User: My target is a DUF3303 domain-containing protein from Candidatus Lokiarchaeota archaeon. How does this antibody Fv sit on it?

Target: MVHIEVTSWFPSLKNQEVTDKYLAILQDPGMPSTVKSLKIFTKAHRKGYQTKAYLEIEPGKLDEAFTDLAPIMALFSEIEGYSFEYGIALSIEESLAAQQ

Starting design: VH: EVQLVESGAEVKKPGASVKVSCKASGYDTKLYRRHWVRQAPGQRLEWMGWIHLYFGKTKYSQKFQDRVTITRDTSASTAYMELSSLRSEDTAIYYCARITNSRSKFKIVKLLKPEAYWGQGTLVTVSS VL: QSALTQPASVSGSPGQSITISCTGTSSDVEDLDYVSWFQQHPGKAPKLMLYDASKRSSGVSSRFSGSKSGNTASLTISGLQAEDEADYYCSSFTKDYVLVFGGGTKLTVL

In silico complex, binder last:
Amino acid sequence: MVHIEVTSWFPSLKNQEVTDKYLAILQDPGMPSTVKSLKIFTKAHRKGYQTKAYLEIEPGKLDEAFTDLAPIMALFSEIEGYSFEYGIALSIEESLAAQQ
Amino acid sequence: EVQLVESGAEVKKPGASVKVSCKASGYDTKLYRRHWVRQAPGQRLEWMGWIHLYFGKTKYSQKFQDRVTITRDTSASTAYMELSSLRSEDTAIYYCARITNSRSKFKIVKLLKPEAYWGQGTLVTVSS
Amino acid sequence: QSALTQPASVSGSPGQSITISCTGTSSDVEDLDYVSWFQQHPGKAPKLMLYDASKRSSGVSSRFSGSKSGNTASLTISGLQAEDEADYYCSSFTKDYVLVFGGGTKLTVL
Repeated sequence: MVHIEVTSWFPSLKNQEVTDKYLAILQDPGMPSTVKSLKIFTKAHRKGYQTKAYLEIEPGKLDEAFTDLAPIMALFSEIEGYSFEYGIALSIEESLAAQQ
Repeated sequence: EVQLVESGAEVKKPGASVKVSCKASGYDTKLYRRHWVRQAPGQRLEWMGWIHLYFGKTKYSQKFQDRVTITRDTSASTAYMELSSLRSEDTAIYYCARITNSRSKFKIVKLLKPEAYWGQGTLVTVSS
Repeated sequence: QSALTQPASVSGSPGQSITISCTGTSSDVEDLDYVSWFQQHPGKAPKLMLYDASKRSSGVSSRFSGSKSGNTASLTISGLQAEDEADYYCSSFTKDYVLVFGGGTKLTVL
């Protein structure tokens, strides 16, 4: 199962605003149907927070998943000092299968 | 302060349509659904549908789905409810509302405290 | 017919306690853990009193309490006062986000 990794950074003073927006979006509309599961890890730093979200993507749905995530990430980009990047994460099994 | 302000009372003839507006302020309005709920004189509350202001997704009550259209203008923080083919039994007060709950497949949503904010209500009278 | 059933009316005297029931009659509203209670005075919009079956909304008196057992949720008002005379609605969302209201209960304070 391929994962999208979303890494985000935001100032400590914006933590409540980011959290509130995150909870609102999770409640409705929720994650896109292309996202099978979601795990989020947050780390505190002197300059603010770093969050890593791992989105497990339904097989063959990677392009659709990015398309569905774009308007969601645009909402977070409204927050001053918020930035993010996308990555692709593979399990070791997925990485080995792709080498065939 | 959270406010939902609806358009003024309407008097319509049977067969016409009515469009009620609902402008919200005091919160990040595009993140939330705007519900429409009506109440005929002496009757129960009836849910009609909702729209998500940012995504534009709608849900309609089966009772009203053939006659109701809910739209939005996200930049104006405004939702609209249009009810067509009006009948005398459509005489009612029409409310808009922001109603949330903590029900979700994501347990962390329980940190979100449910709230409800209502417009003042719009009386629509349908008479010949 | 609503999937949430309430008695049409209840009454009580000042200072007493009353209880209003809300019974789920459909699997669509099976999870009464998320039931809300609204108070509506004549000519006014509803006001959220309780959410998640038992939690009070901000600014709501501790005289209002809620519980559930099986497929029945209950709103209890203790120390009944004249201003409590109103209509009371239970409400819940289905899993597909349909909002369901009970039929409402008229509380009369005698």

Reply: The heavy loops dominate. Numbering each chain sequentially, heavy L31, Y54 and F55 gather around target L75, while heavy F106 covers target L26, M31 and L38. Heavy R33 and K30 form salt bridges with target D28 and E78, respectively. All structures and outcomes here are predictions, with no affinity measurements behind them.

User: What about heavy L to N at position 31, Y to T at 54, F to I at 55 and R to Y at 103?

Reply: Predicted binding is far weaker. Heavy N31 only grazes the target, and heavy T54 loses tyrosine's hydrogen bond to the target P71 backbone. Reduced hydrophobic coverage may explain it.

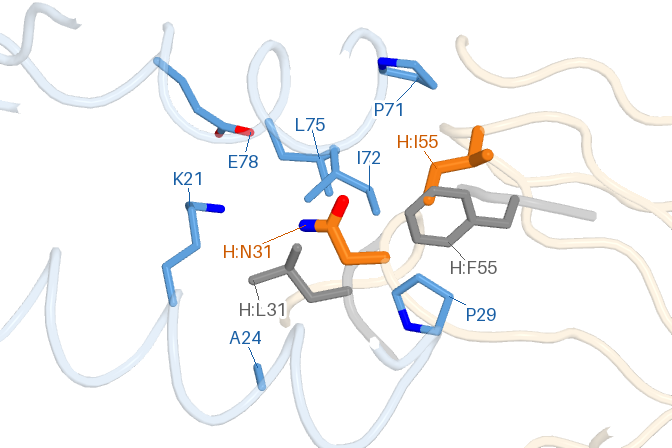
Replacements at heavy 31 and 55 near target A24 and P71, with old side chains gray, new ones orange and target residues blue. These views use one predicted model apiece and draw its polar contacts as dashes; the discussion ignores those that don't recur across predictions.

User: And heavy L to P at position 53, F to L at 55, I to P at 108 and V to I at 109?

Reply: Computed binding holds about level, so the start remains the incumbent. Heavy 108 and 109 disengage, perhaps offset by heavy R33 and H52 meeting target P29.

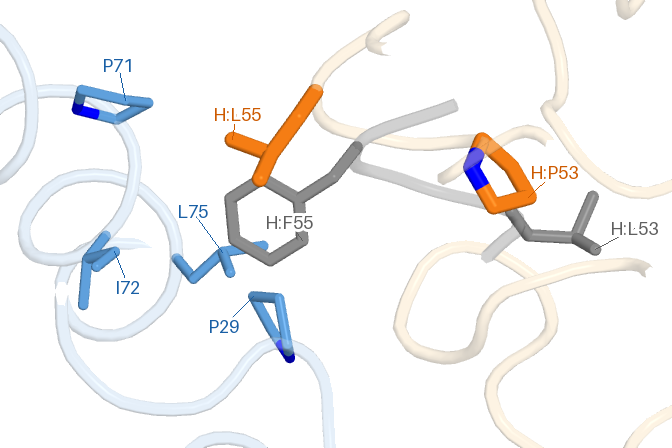
Replacements at heavy 53 and 55, with target P29 and P71.

User: Heavy F to M at position 55, F to H at 106, V to L at 109 and L to F at 111?

Reply: The calculation strongly disfavors this design. No reliable pose emerges, so contacts cannot explain why.

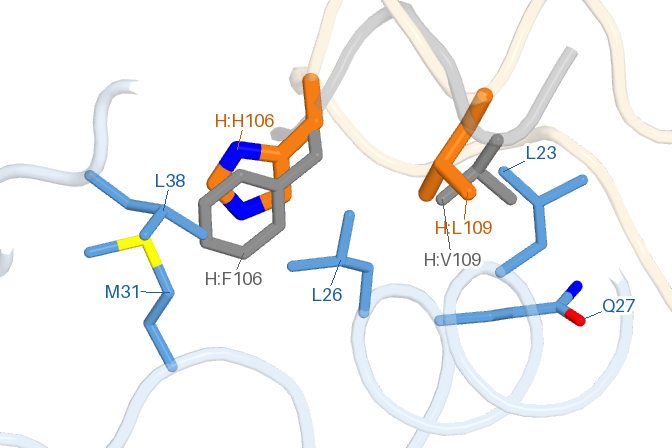
Replacements at heavy 106 and 109, with target L26 and L38.

User: Heavy L to I at position 31, R to S at 33, Y to N at 54 and S to R at 104?

Reply: Computed binding goes down sharply. The placement is uncertain, though serine cannot reproduce arginine's salt bridge with target D28.

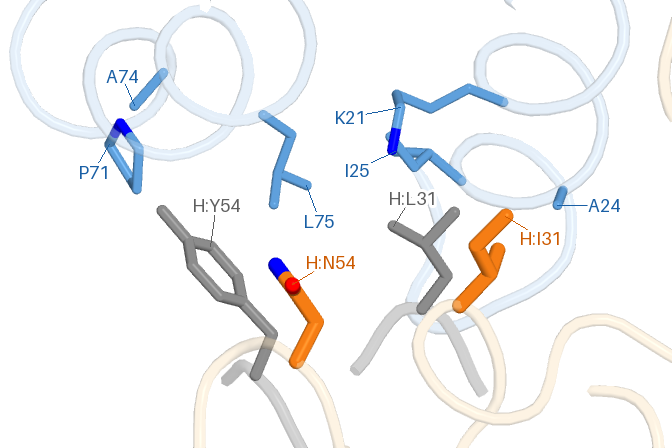
Replacements at heavy 31 and 54, with target A24 and L75.

User: What about heavy Y to S at position 54 and N to L at 101?

Reply: Predicted binding is weaker. Heavy S54 keeps target L75 but loses P71, and heavy 101 loses its backbone hydrogen bond to target Q27. Either could matter.

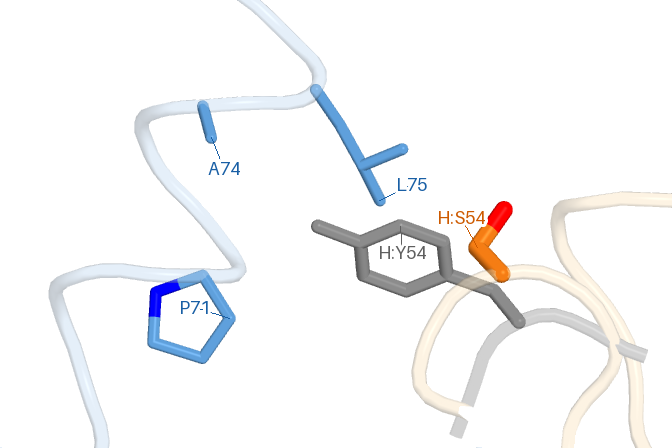
The heavy 54 replacement, with target P71 and L75.

User: Heavy D to N at position 28, K to D at 30 and V to S at 109, with light Y to D at 97?

Reply: Predicted binding is essentially unchanged, and the incumbent stays. Heavy N28 hydrogen-bonds to target K21, possibly helping offset the lost salt bridge to target E78.

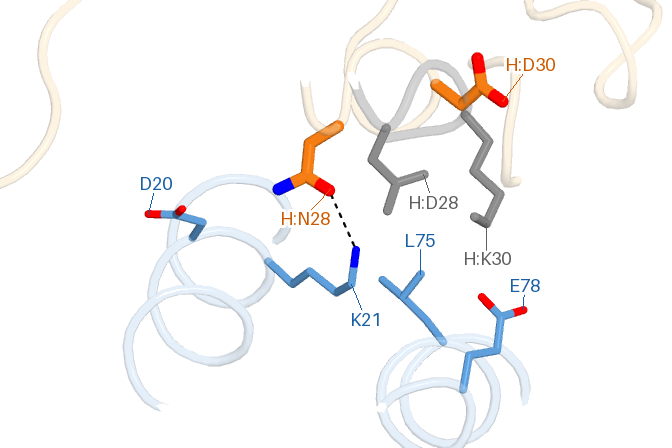
Replacements at heavy 28 and 30, with target K21 and E78.

User: Heavy Y to W at position 32 and I to H at 108?

Reply: Computed binding goes up, making this the incumbent. Where tyrosine meets only target A24, the broader tryptophan also reaches target Q27 and D28. Histidine adds a hydrogen bond to target Y22. Either or both could help.

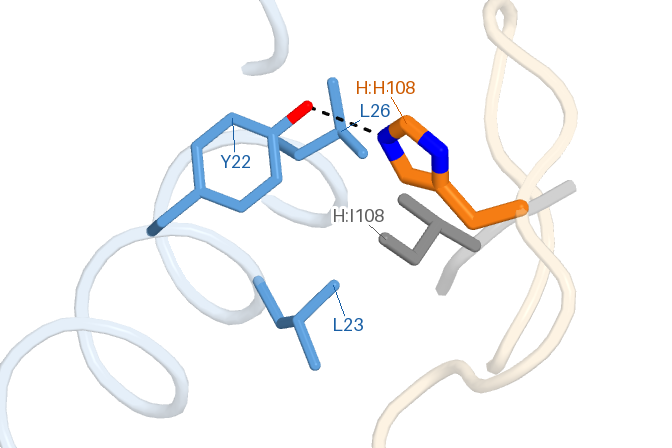
The heavy 108 replacement, with target Y22 and L23.

User: And heavy W to Y at position 32 with H to P at 108?

Reply: This design is disfavored by the calculation. Tyrosine retreats to target A24, and proline loses the hydrogen bond to target Y22.

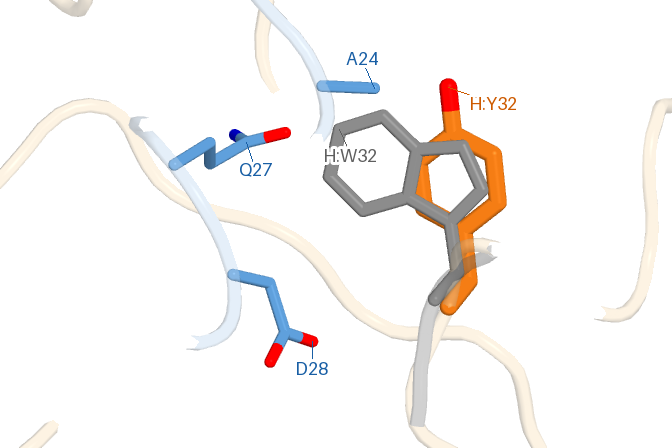
The heavy 32 replacement, with target A24, Q27 and D28.

User: Heavy W to Y at position 32, Y to K at 54 and L to V at 112, plus light Y to D at 97?

Reply: Predicted binding is much weaker. Heavy Y32 gives up target Q27 and D28, heavy K54 loses target P71, and heavy V112 retains only target L23, suggesting cumulative packing losses.

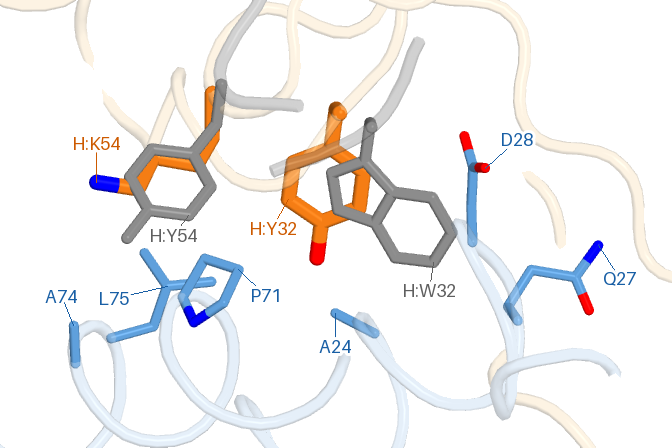
Replacements at heavy 32 and 54, with target D28 and P71.

User: Heavy L to I at position 31, H to L at 52, F to I at 55 and L to D at 112?

Reply: Predicted binding is stronger, and all four join the incumbent. Heavy I31 extends from target I25 to A24 and P29, heavy L52 settles against that proline, and heavy W32 gains a backbone hydrogen bond with target D28. A closer fit around this loop plausibly outweighs reduced packing at heavy 55 and 112.

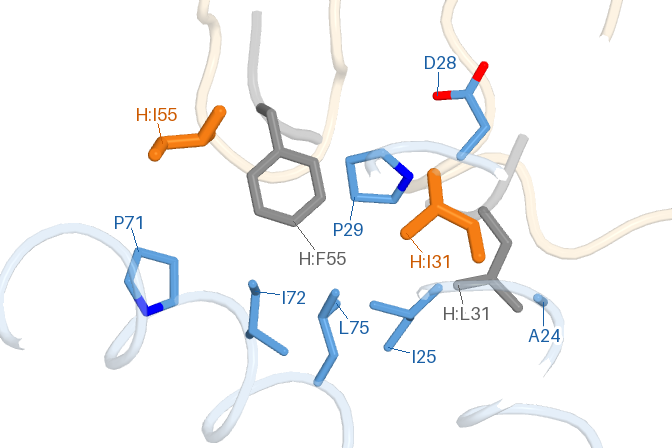
Replacements at heavy 31 and 55, with target I25, P29 and P71.

User: What about heavy W to Y at position 32 and D to V at 112?

Reply: Computed binding hardly moves, and the incumbent stays. Tyrosine loses target Q27 but keeps the backbone bond to target D28, while valine gains target L23. Tryptophan therefore seems dispensable here.

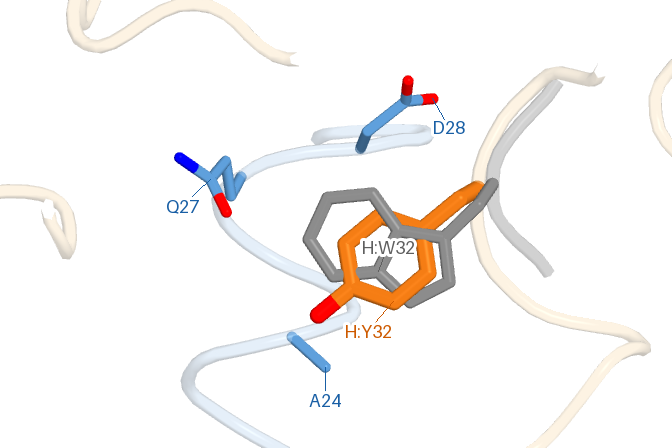
The heavy 32 replacement, with target Q27 and D28.

User: Heavy I to N at position 31 and light Y to W at 97?

Reply: Computed binding goes down steeply. Asparagine bonds to the target D28 backbone but abandons target A24 and I25, probably a poor trade. Light 97 also loses its hydrogen bond to target P29.

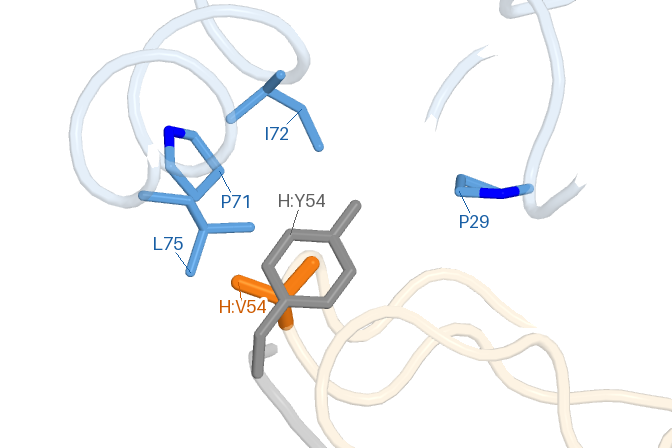
The heavy 54 replacement, with target P29 and P71.

User: Separately, heavy Y to V at position 54 and F to D at 106?

Reply: The calculation heavily disfavors this design. Valine loses target P29 and I72. Aspartate leaves phenylalanine's patch around target L26, M31 and L38, whose hydrophobic surface probably suits a charge poorly.

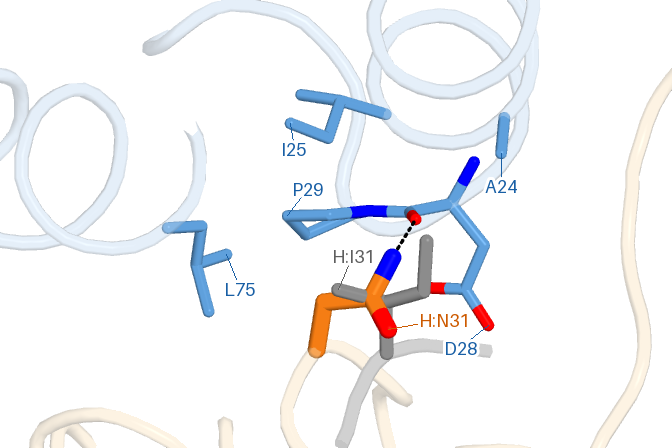
The heavy 31 replacement by asparagine, with target A24 and I25.

User: Heavy L to H at position 52, I to F at 55 and D to V at 112, with light S to A at 57?

Reply: Predicted binding is far weaker. Phenylalanine regains target P29 and I72, but heavy I31 loses that proline, and backbone bonds from heavy 32 and 112 disappear. Extra bulk may disturb the loop fit.

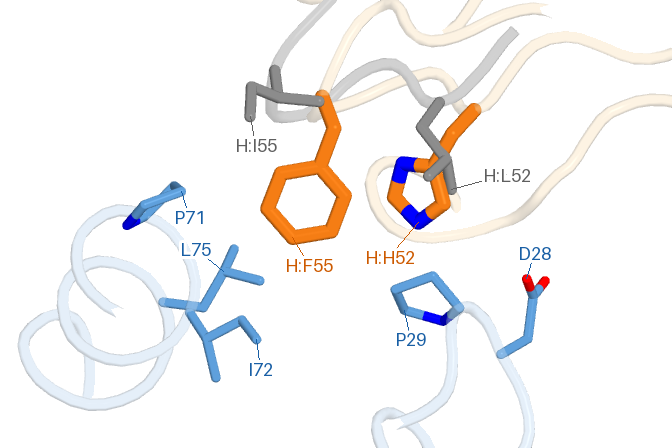
Replacements at heavy 52 and 55, with target P29 and I72.

User: Heavy T to W at position 100, F to L at 106, L to Q at 111 and D to N at 112?

Reply: Computed binding goes down. Tryptophan gains target Q27, but leucine keeps only target L26 from phenylalanine's broad patch, a plausible cost.

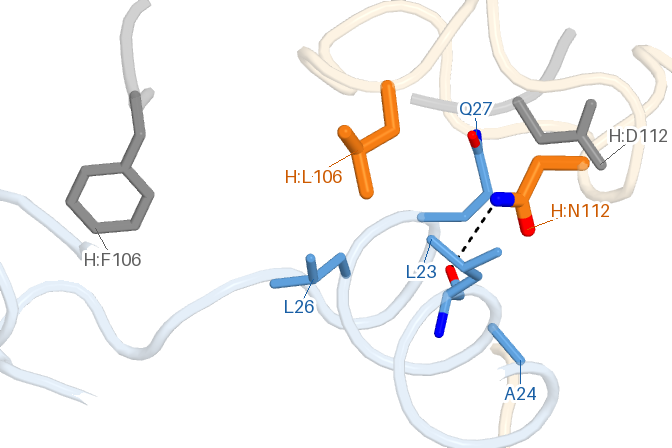
Replacements at heavy 106 and 112 near target L23 and L26, with the old binder overlaid on the new pose.

User: Heavy I to R at position 31, W to Y at 32, V to S at 109 and K to G at 113?

Reply: This design is strongly disfavored by the calculation. Arginine bonds to the target backbone but loses target I25 and P29, tyrosine retains only target D28, and serine releases target L26.

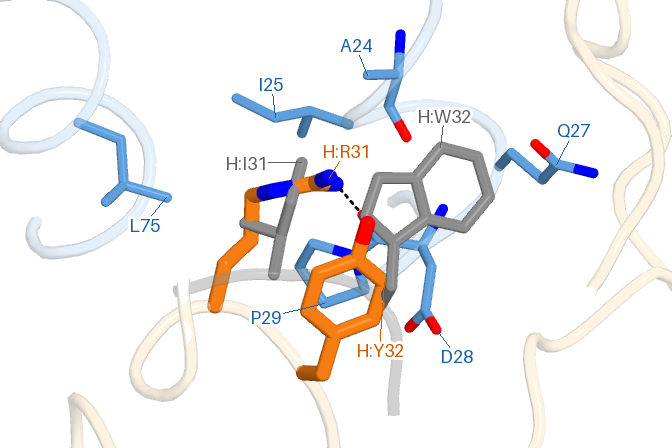
Replacements at heavy 31 and 32, with target A24 and D28.

User: And heavy L to I at positions 52 and 111?

Reply: Predicted binding is weaker. Heavy I52 still meets target P29, but heavy I111 loses target L26, suggesting that branching matters even at equal size.

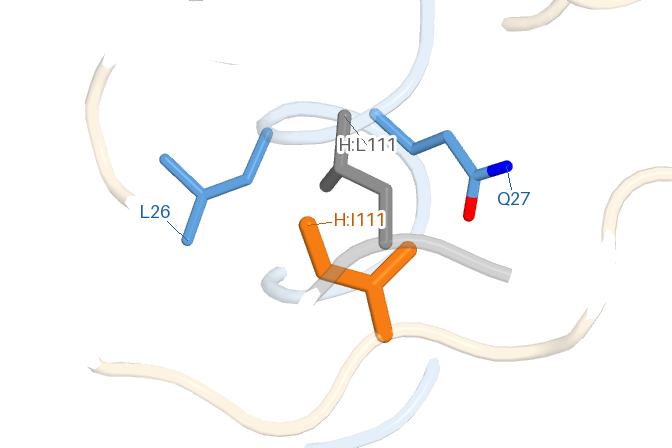
The heavy 111 replacement, with target L26 and Q27.

User: Heavy R to N at position 33 and L to Y at 52?

Reply: Computed binding goes far down. Asparagine hydrogen-bonds to target D28 but cannot form arginine's salt bridge, and both replaced positions lose target P29.

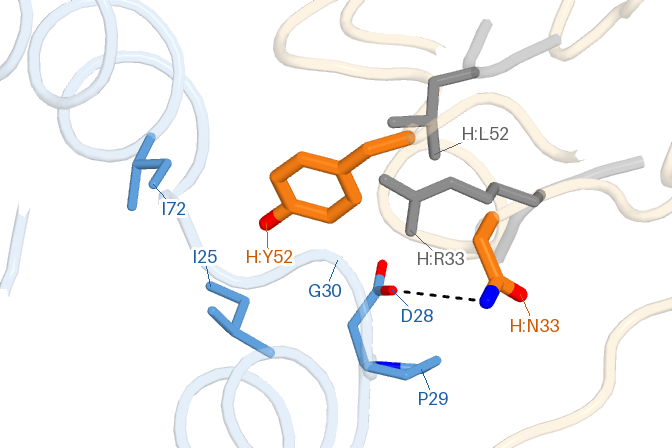
Replacements at heavy 33 and 52, with target D28 and P29.

User: Which design is best overall?

Reply: The incumbent, carrying heavy I31, W32, L52, I55, H108 and D112, has far stronger predicted binding than the start and a confidently modelled interface.

Final design: VH: EVQLVESGAEVKKPGASVKVSCKASGYDTKIWRRHWVRQAPGQRLEWMGWILLYIGKTKYSQKFQDRVTITRDTSASTAYMELSSLRSEDTAIYYCARITNSRSKFKHVKLDKPEAYWGQGTLVTVSS VL: QSALTQPASVSGSPGQSITISCTGTSSDVEDLDYVSWFQQHPGKAPKLMLYDASKRSSGVSSRFSGSKSGNTASLTISGLQAEDEADYYCSSFTKDYVLVFGGGTKLTVL

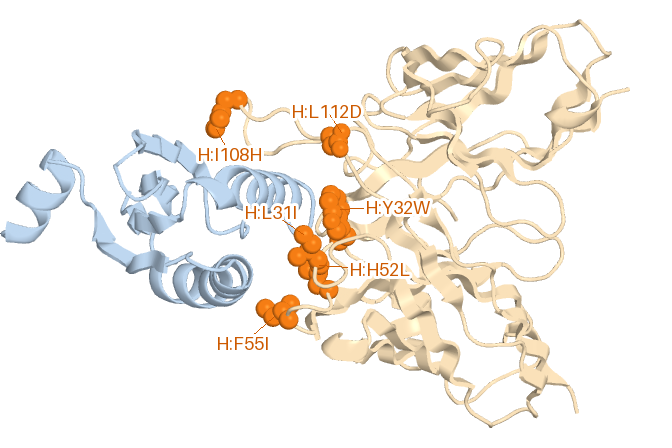
The whole final complex, with the target pale blue, the binder pale orange and changed side chains as orange spheres.

User: What does this target want from a binder?

Reply: The predictions favor a close fit around target Q27, D28 and P29: aliphatic side chains at heavy 31 and 52, an aromatic at heavy 32, and heavy R33 pairing with the aspartate. On either side, they favor heavy Y54 against target P71 and L75, and heavy F106 over target L26, M31 and L38, supported by heavy L111.

They disfavor designs with polar side chains at heavy 31, or without that arginine or either flanking aromatic. Because the replacements come in groups, these individual preferences remain inferences.